Q: What is the target, and where does the binder sit?

A: It is an aldolase from Methylocystaceae, possibly just one domain. The site is mostly helical, with adjoining loops, and faces the second and third helices of a 66-residue minibinder. All structures and outcomes here are computed, not measured.

Q: The target sequence is: MFETRERAEEAKYVHQRDVAFHVRALRDRMFGRWAARLMGMRNEAVEHYARYLAVSDIDGDDGQLIMVVRENLADFGVVGHRASEGRLRRKLERFHDIARTHLGATP

The starting binder is: SLEEIFDKAAELVKSYKSSPKADEDIQKVLLMILSKMRKIAEAKGPKSRKRLERLLEFLISVIESS

Computed backbone of the complex, before any changes:
Amino acid sequence: MFETRERAEEAKYVHQRDVAFHVRALRDRMFGRWAARLMGMRNEAVEHYARYLAVSDIDGDDGQLIMVVRENLADFGVVGHRASEGRLRRKLERFHDIARTHLGATP
Amino acid sequence: SLEEIFDKAAELVKSYKSSPKADEDIQKVLLMILSKMRKIAEAKGPKSRKRLERLLEFLISVIESS
Repeated sequence: MFETRERAEEAKYVHQRDVAFHVRALRDRMFGRWAARLMGMRNEAVEHYARYLAVSDIDGDDGQLIMVVRENLADFGVVGHRASEGRLRRKLERFHDIARTHLGATP
Repeated sequence: SLEEIFDKAAELVKSYKSSPKADEDIQKVLLMILSKMRKIAEAKGPKSRKRLERLLEFLISVIESS
């Protein structure tokens, strides 16, 4: 009937970790779609790039994620201020906030 | 082997590029995936096999959904 206090806390911890994982995955997909469109991709290729980026972010290292996207942008001729580390980091943070709100990650 | 997984991916991308329905943007995505797979195979890390298998499955799904 009642879970023990220890089991209830374990369940809450697992749930919170799962939400954080899904927030990051959704954030990465939104960031990837934005970057793909900046690269000039259209149609289903945009979603494929976004899925690729999310699948590739295994370690959750935002610095590495930004570096990958900057390299891909450069391959498509998108360089300079349009692809600066600062701009990409601010975009990633904005998408993180949006993903958190979308998945109901409010207290 | 890691090389076998990579060679299979490279063959699939080559086959896709030869297809009359090949899309230019999809080709670029496939080439990006293949480039990542090459780096993982060359690194020969403890997780390289699982990462390559996951990326191969993803690469196949991109081709099949096209």

Each mutation goes into the best design so far and is compared with it. Would leucine in place of the binder's Lys39 disrupt predicted binding?

A: Yes, predicted binding suffers, and no reliable pose emerges. Lys39, on helix 2, only grazes the target's Glu71, but its positive charge may suit that acidic neighbor. Lysine stays.

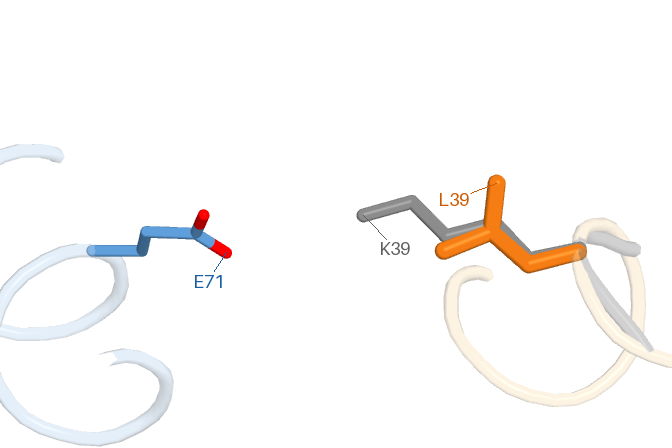
Leucine in place of Lys39, overlaid on the earlier pose near Glu71, with the old side chain gray, the new orange and target residues blue. Here and below, any dashes link polar atoms that lie close in one sampled model; the description keeps to bonds found in a majority of the models.

Q: Is lysine in place of Ser35 tolerated without loss of predicted affinity?

A: Yes, and predicted affinity even improves. Ser35, on helix 2, has no lasting contact, whereas the longer, positive lysine forms a salt bridge with the target's Asp75. Lys35 is carried forward.

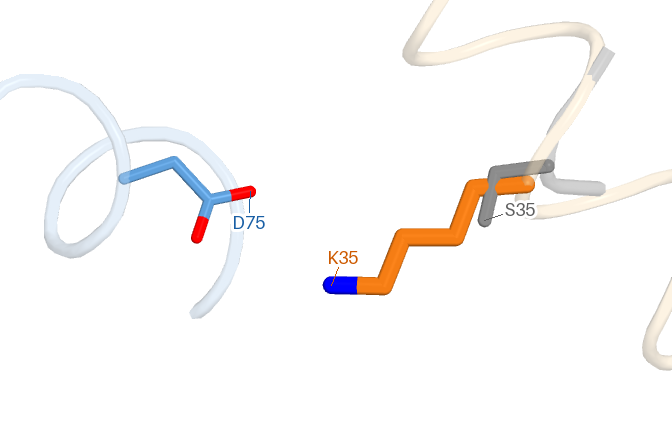
Lysine in place of Ser35, with the target's Asp75.

Q: Is the design with arginine in place of Met32 predicted to bind less or more avidly?

A: Much less avidly, with no dependable pose predicted. Met32, on helix 2, lies against the target's Met41, Tyr49, Asn72 and Phe76, a largely nonpolar patch that probably resists a charge. Methionine stays.

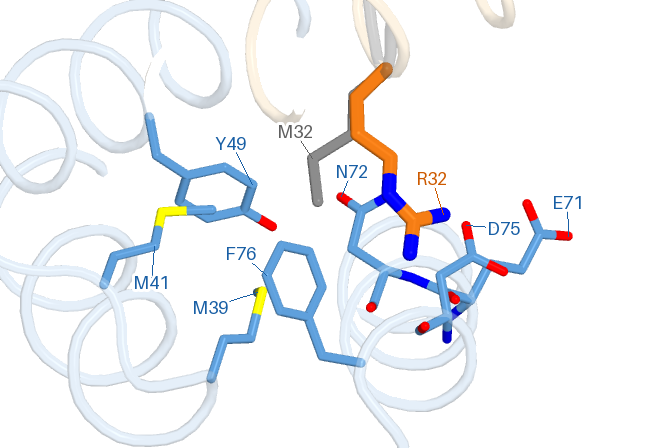
Arginine in place of Met32, overlaid on the earlier pose near the target's Met41, Tyr49, Asn72 and Phe76.

Q: Weaker or stronger in the prediction: threonine in place of Ile33?

A: Stronger, as modelled. Both touch the target's Tyr52, but the smaller threonine may let helix 2 settle differently. The binder's Val29 gains the target's Tyr49 and Met32 gains Tyr52, while they lose Met41 and Phe76 respectively. Thr33 is kept.

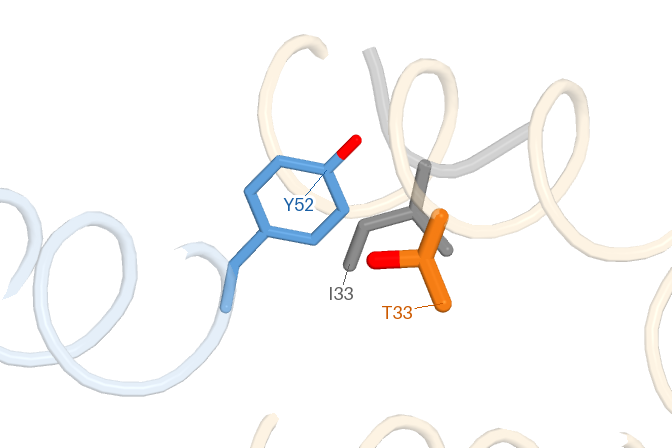
Threonine in place of Ile33, with the target's Tyr52.

Q: Would serine in place of Phe58 disrupt predicted binding?

A: Yes, predicted binding drops sharply. Phe58, on helix 3, rests against the target's Arg51 and Tyr52. Serine touches only the target's Val55, and the binder's Ser61 loses its hydrogen bond to that arginine. The ring's broad surface seems important and is retained.

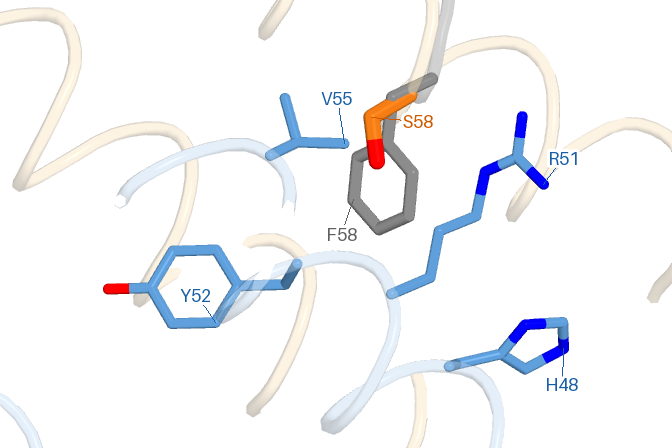
Serine in place of Phe58, with the target's Arg51, Tyr52 and Val55.

Q: Is glutamate in place of Val29 tolerated without loss of predicted affinity?

A: No, much of the predicted affinity is lost, and the pose becomes uncertain. Val29, on helix 2, nestles against the target's His48 and Tyr49, where burying a carboxylate is probably costly. Valine stays.

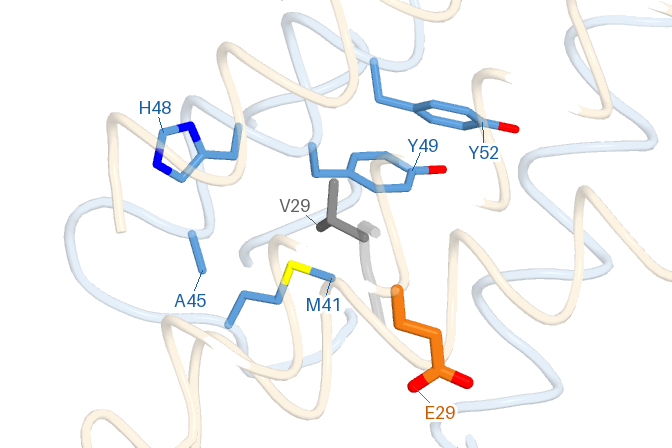
Glutamate in place of Val29, overlaid on the earlier pose near the target's His48 and Tyr49.

Q: With valine in place of the binder's Leu55, is predicted binding less or more avid?

A: About equally avid, as computed. Either side chain on helix 3 meets the target's Val55, so the shorter one seems adequate. With no clear gain, leucine remains.

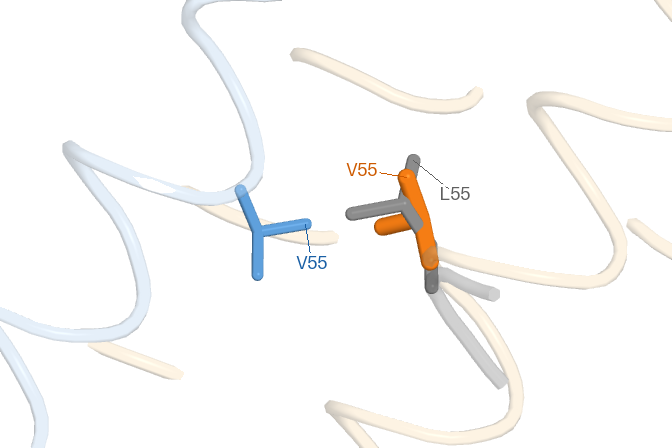
Valine in place of the binder's Leu55, with the target's Val55.

Q: Weaker or stronger in the prediction: lysine in place of Met32?

A: Predicted to be far weaker. Methionine contacts the target's Tyr49, Tyr52 and Asn72, while lysine pairs with Asp75 in a different pose. The salt bridge apparently cannot replace that packing, so methionine stays.

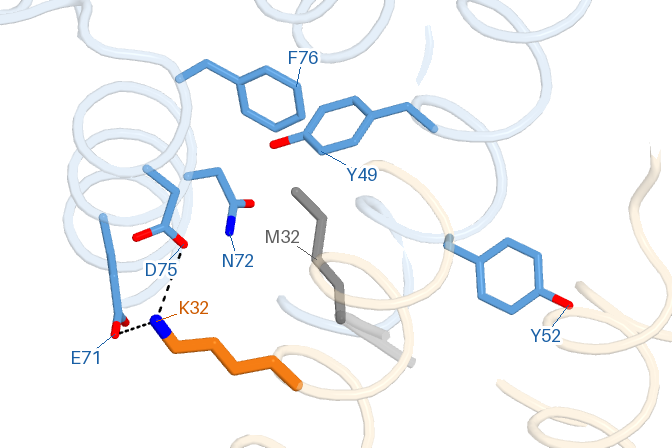
Lysine in place of Met32, with the target's Tyr49, Tyr52, Asn72 and Asp75.

Q: Would histidine in place of Ile26 disrupt predicted binding?

A: Yes, predicted binding is badly disrupted, leaving no trustworthy pose. Ile26, on helix 2, fits against the target's Glu44, Ala45 and His48, where a flat, polar ring may sit poorly. Isoleucine stays.

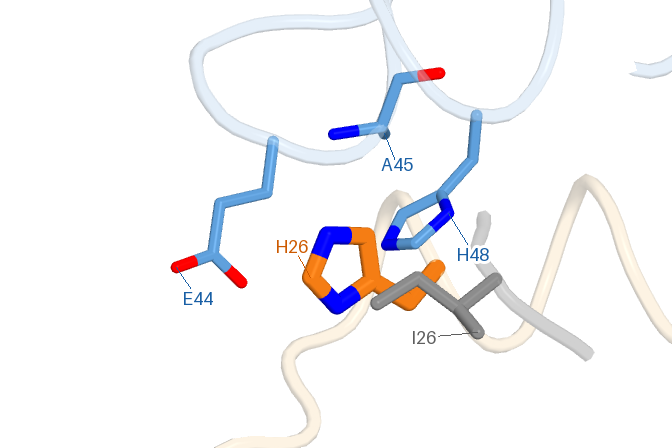
Histidine in place of Ile26, overlaid on the earlier pose near the target's Glu44, Ala45 and His48.

Q: Is methionine in place of Asp25 tolerated without loss of predicted affinity?

A: No, predicted affinity falls steeply. Both residues touch the target's Met41 from helix 2. Elsewhere salt bridges appear, while the binder's Val29 and Leu55 lose packing. These mixed changes do not readily explain so large a drop. Aspartate remains.

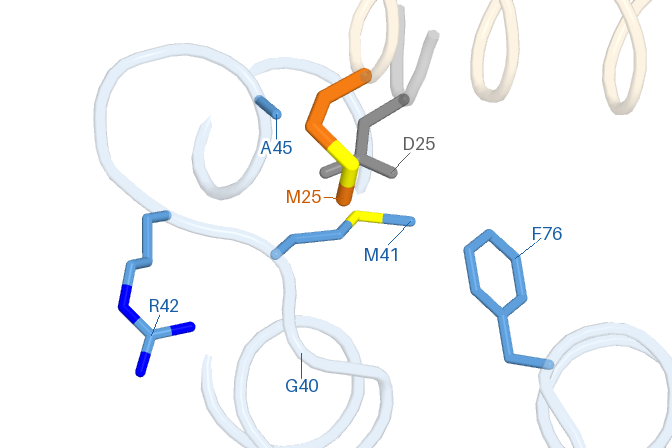
Methionine in place of Asp25, with the target's Met41 and Arg42.

Q: With aspartate in place of Phe58, is predicted binding less or more avid?

A: Far less avid, as modelled. Aspartate forms a salt bridge with the target's Arg51 but gives up the ring's packing against that residue and Tyr52, which appears to matter more. Phenylalanine stays.

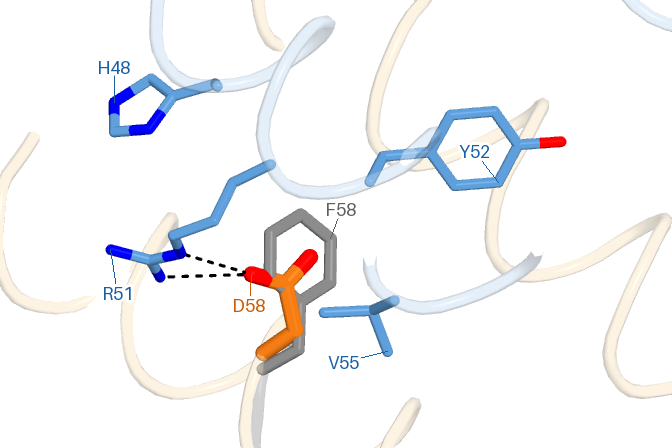
Aspartate in place of Phe58, with the target's Arg51 and Tyr52.

Q: Weaker or stronger in the prediction: alanine in place of Ser61?

A: Predicted to be weaker. Ser61, on helix 3, hydrogen-bonds to the target's Arg51, which alanine merely brushes. The missing hydroxyl is the likely cause, and serine is retained.

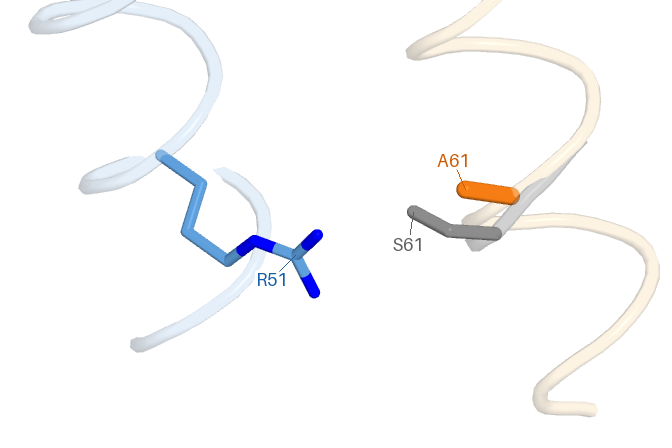
Alanine in place of Ser61, with the target's Arg51.

Q: Would lysine in place of Phe58 disrupt predicted binding?

A: Yes, severely, with no convincing pose predicted. Lysine lacks the ring that covers the target's Arg51 and Tyr52, and may also repel that arginine. Phenylalanine stays.

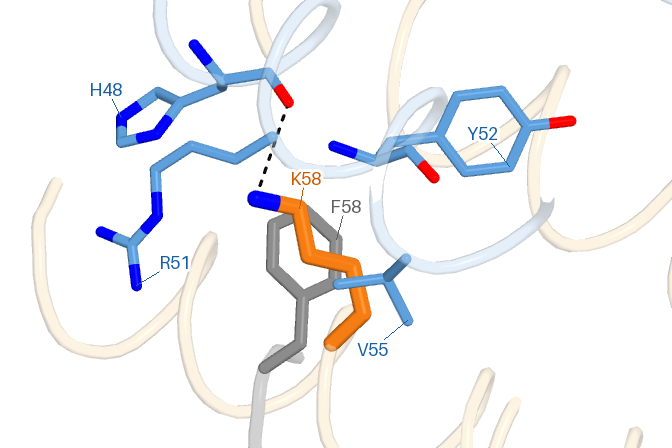
Lysine in place of Phe58, overlaid on the earlier pose near the target's Arg51 and Tyr52.

Q: Is isoleucine in place of Met32 tolerated without loss of predicted affinity?

A: Yes, and predicted affinity rises. Isoleucine keeps the target's Tyr49, Tyr52 and Asn72 and adds Phe76, so a branched, nonpolar side chain seems to fill this patch better. The binder's Asp25 also gains a salt bridge and a backbone hydrogen bond with the target's Arg42. Ile32 is carried forward.

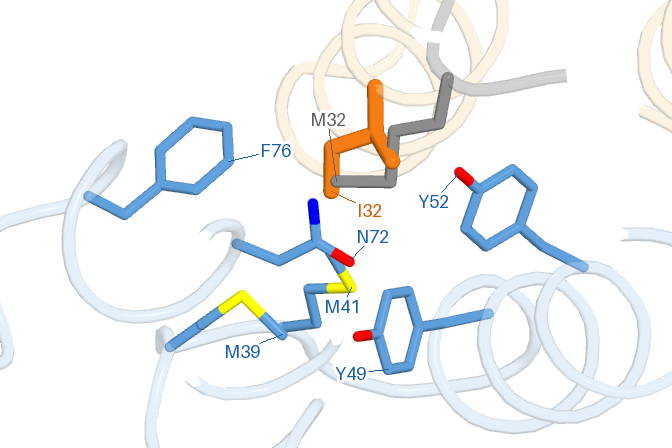
Isoleucine in place of Met32, with the target's Tyr49, Tyr52, Asn72 and Phe76.

Q: With valine in place of Asp25, is predicted binding less or more avid?

A: Much less avid in the prediction, with no reliable pose. Valine cannot make aspartate's polar bonds to the target's Arg42. Together with the methionine result, this suggests the loop prefers a polar partner. Aspartate stays.

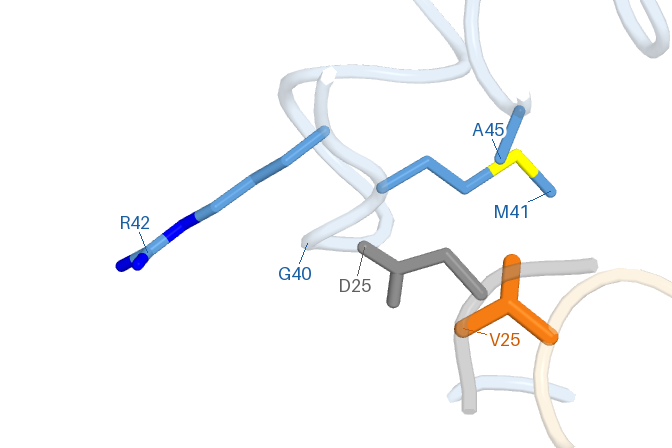
Valine in place of Asp25, overlaid on the earlier pose near the target's Met41 and Arg42.

Q: Weaker or stronger in the prediction: glutamate in place of Lys8?

A: Weaker, as computed. Neither residue makes steady target contact from helix 1, so any effect is probably indirect. The salt bridge between the binder's Asp25 and the target's Arg42 disappears, for no evident reason. Lysine remains.

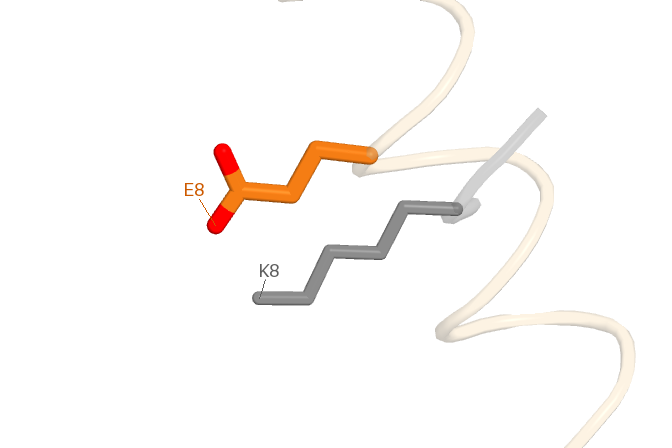
Glutamate in place of Lys8, with no target residue close enough to draw.

Q: Would isoleucine in place of the binder's Leu55 disrupt predicted binding?

A: Yes, predicted binding declines. Leucine now lies against the target's Tyr52 and Ser56, whereas isoleucine only skims the target's Val55. Lost packing may be responsible, although the similarly branched valine was tolerated in an earlier design with different contacts. Leucine stays.

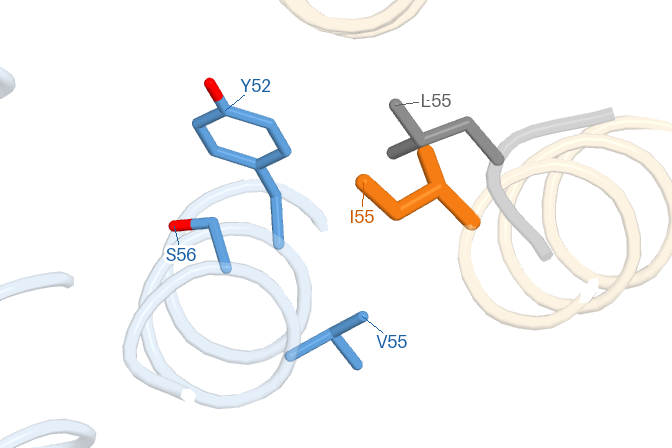
Isoleucine in place of the binder's Leu55, with the target's Tyr52, Val55 and Ser56.

Q: Is leucine in place of Arg54 tolerated without loss of predicted affinity?

A: Yes, predicted affinity is about unchanged. Arg54, on helix 3, leans on the target's Val55, which leucine hardly reaches, so that contact seems to contribute little. Arginine remains.

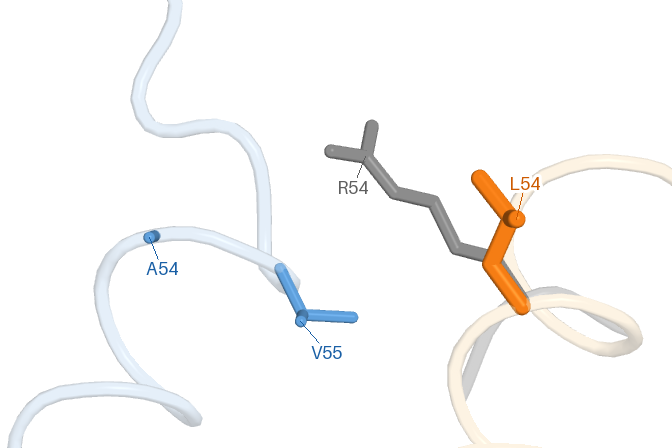
Leucine in place of Arg54, with the target's Ala54 and Val55.

Q: Which design is best overall?

A: The one with lysine in place of Ser35, threonine in place of Ile33 and isoleucine in place of Met32. It is predicted to bind far better than the start, with a confidently modelled interface.

Its sequence is: SLEEIFDKAAELVKSYKSSPKADEDIQKVLLITLKKMRKIAEAKGPKSRKRLERLLEFLISVIESS

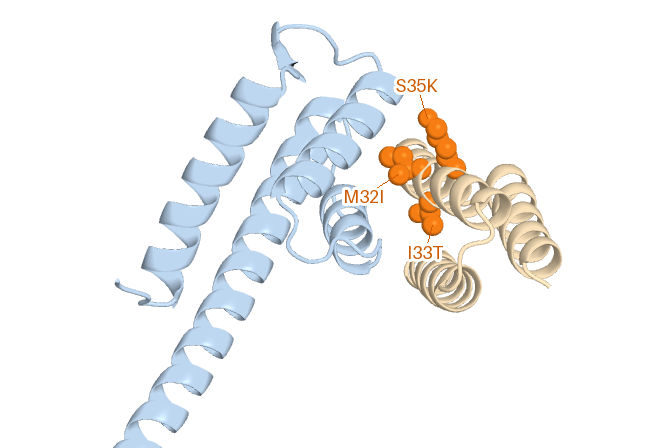
The final complex, with the target pale blue, the binder pale orange and the changed side chains as orange spheres.

Q: What does this target want from a binder?

A: The predictions favor a nonpolar center. The binder's Ile26, Val29 and Ile32 cover the target's surface from Ala45 and His48 to Tyr49, Tyr52 and Phe76, with the smaller Thr33 alongside. On helix 3, the binder's Phe58 spreads its ring over the target's Arg51 and Tyr52, with Leu55 packing nearby.

Around that center they favor matched polar partners: the binder's Asp25 for the target's Arg42, Ser61 for the target's Arg51, and Lys35 and Lys39 for the acidic Glu71 and Asp75.

They disfavor charges at binder positions 29, 32 and 58, even where a salt bridge forms, as well as histidine at 26, serine at 58, glutamate at 8 and nonpolar replacements at 25, 39 and 61.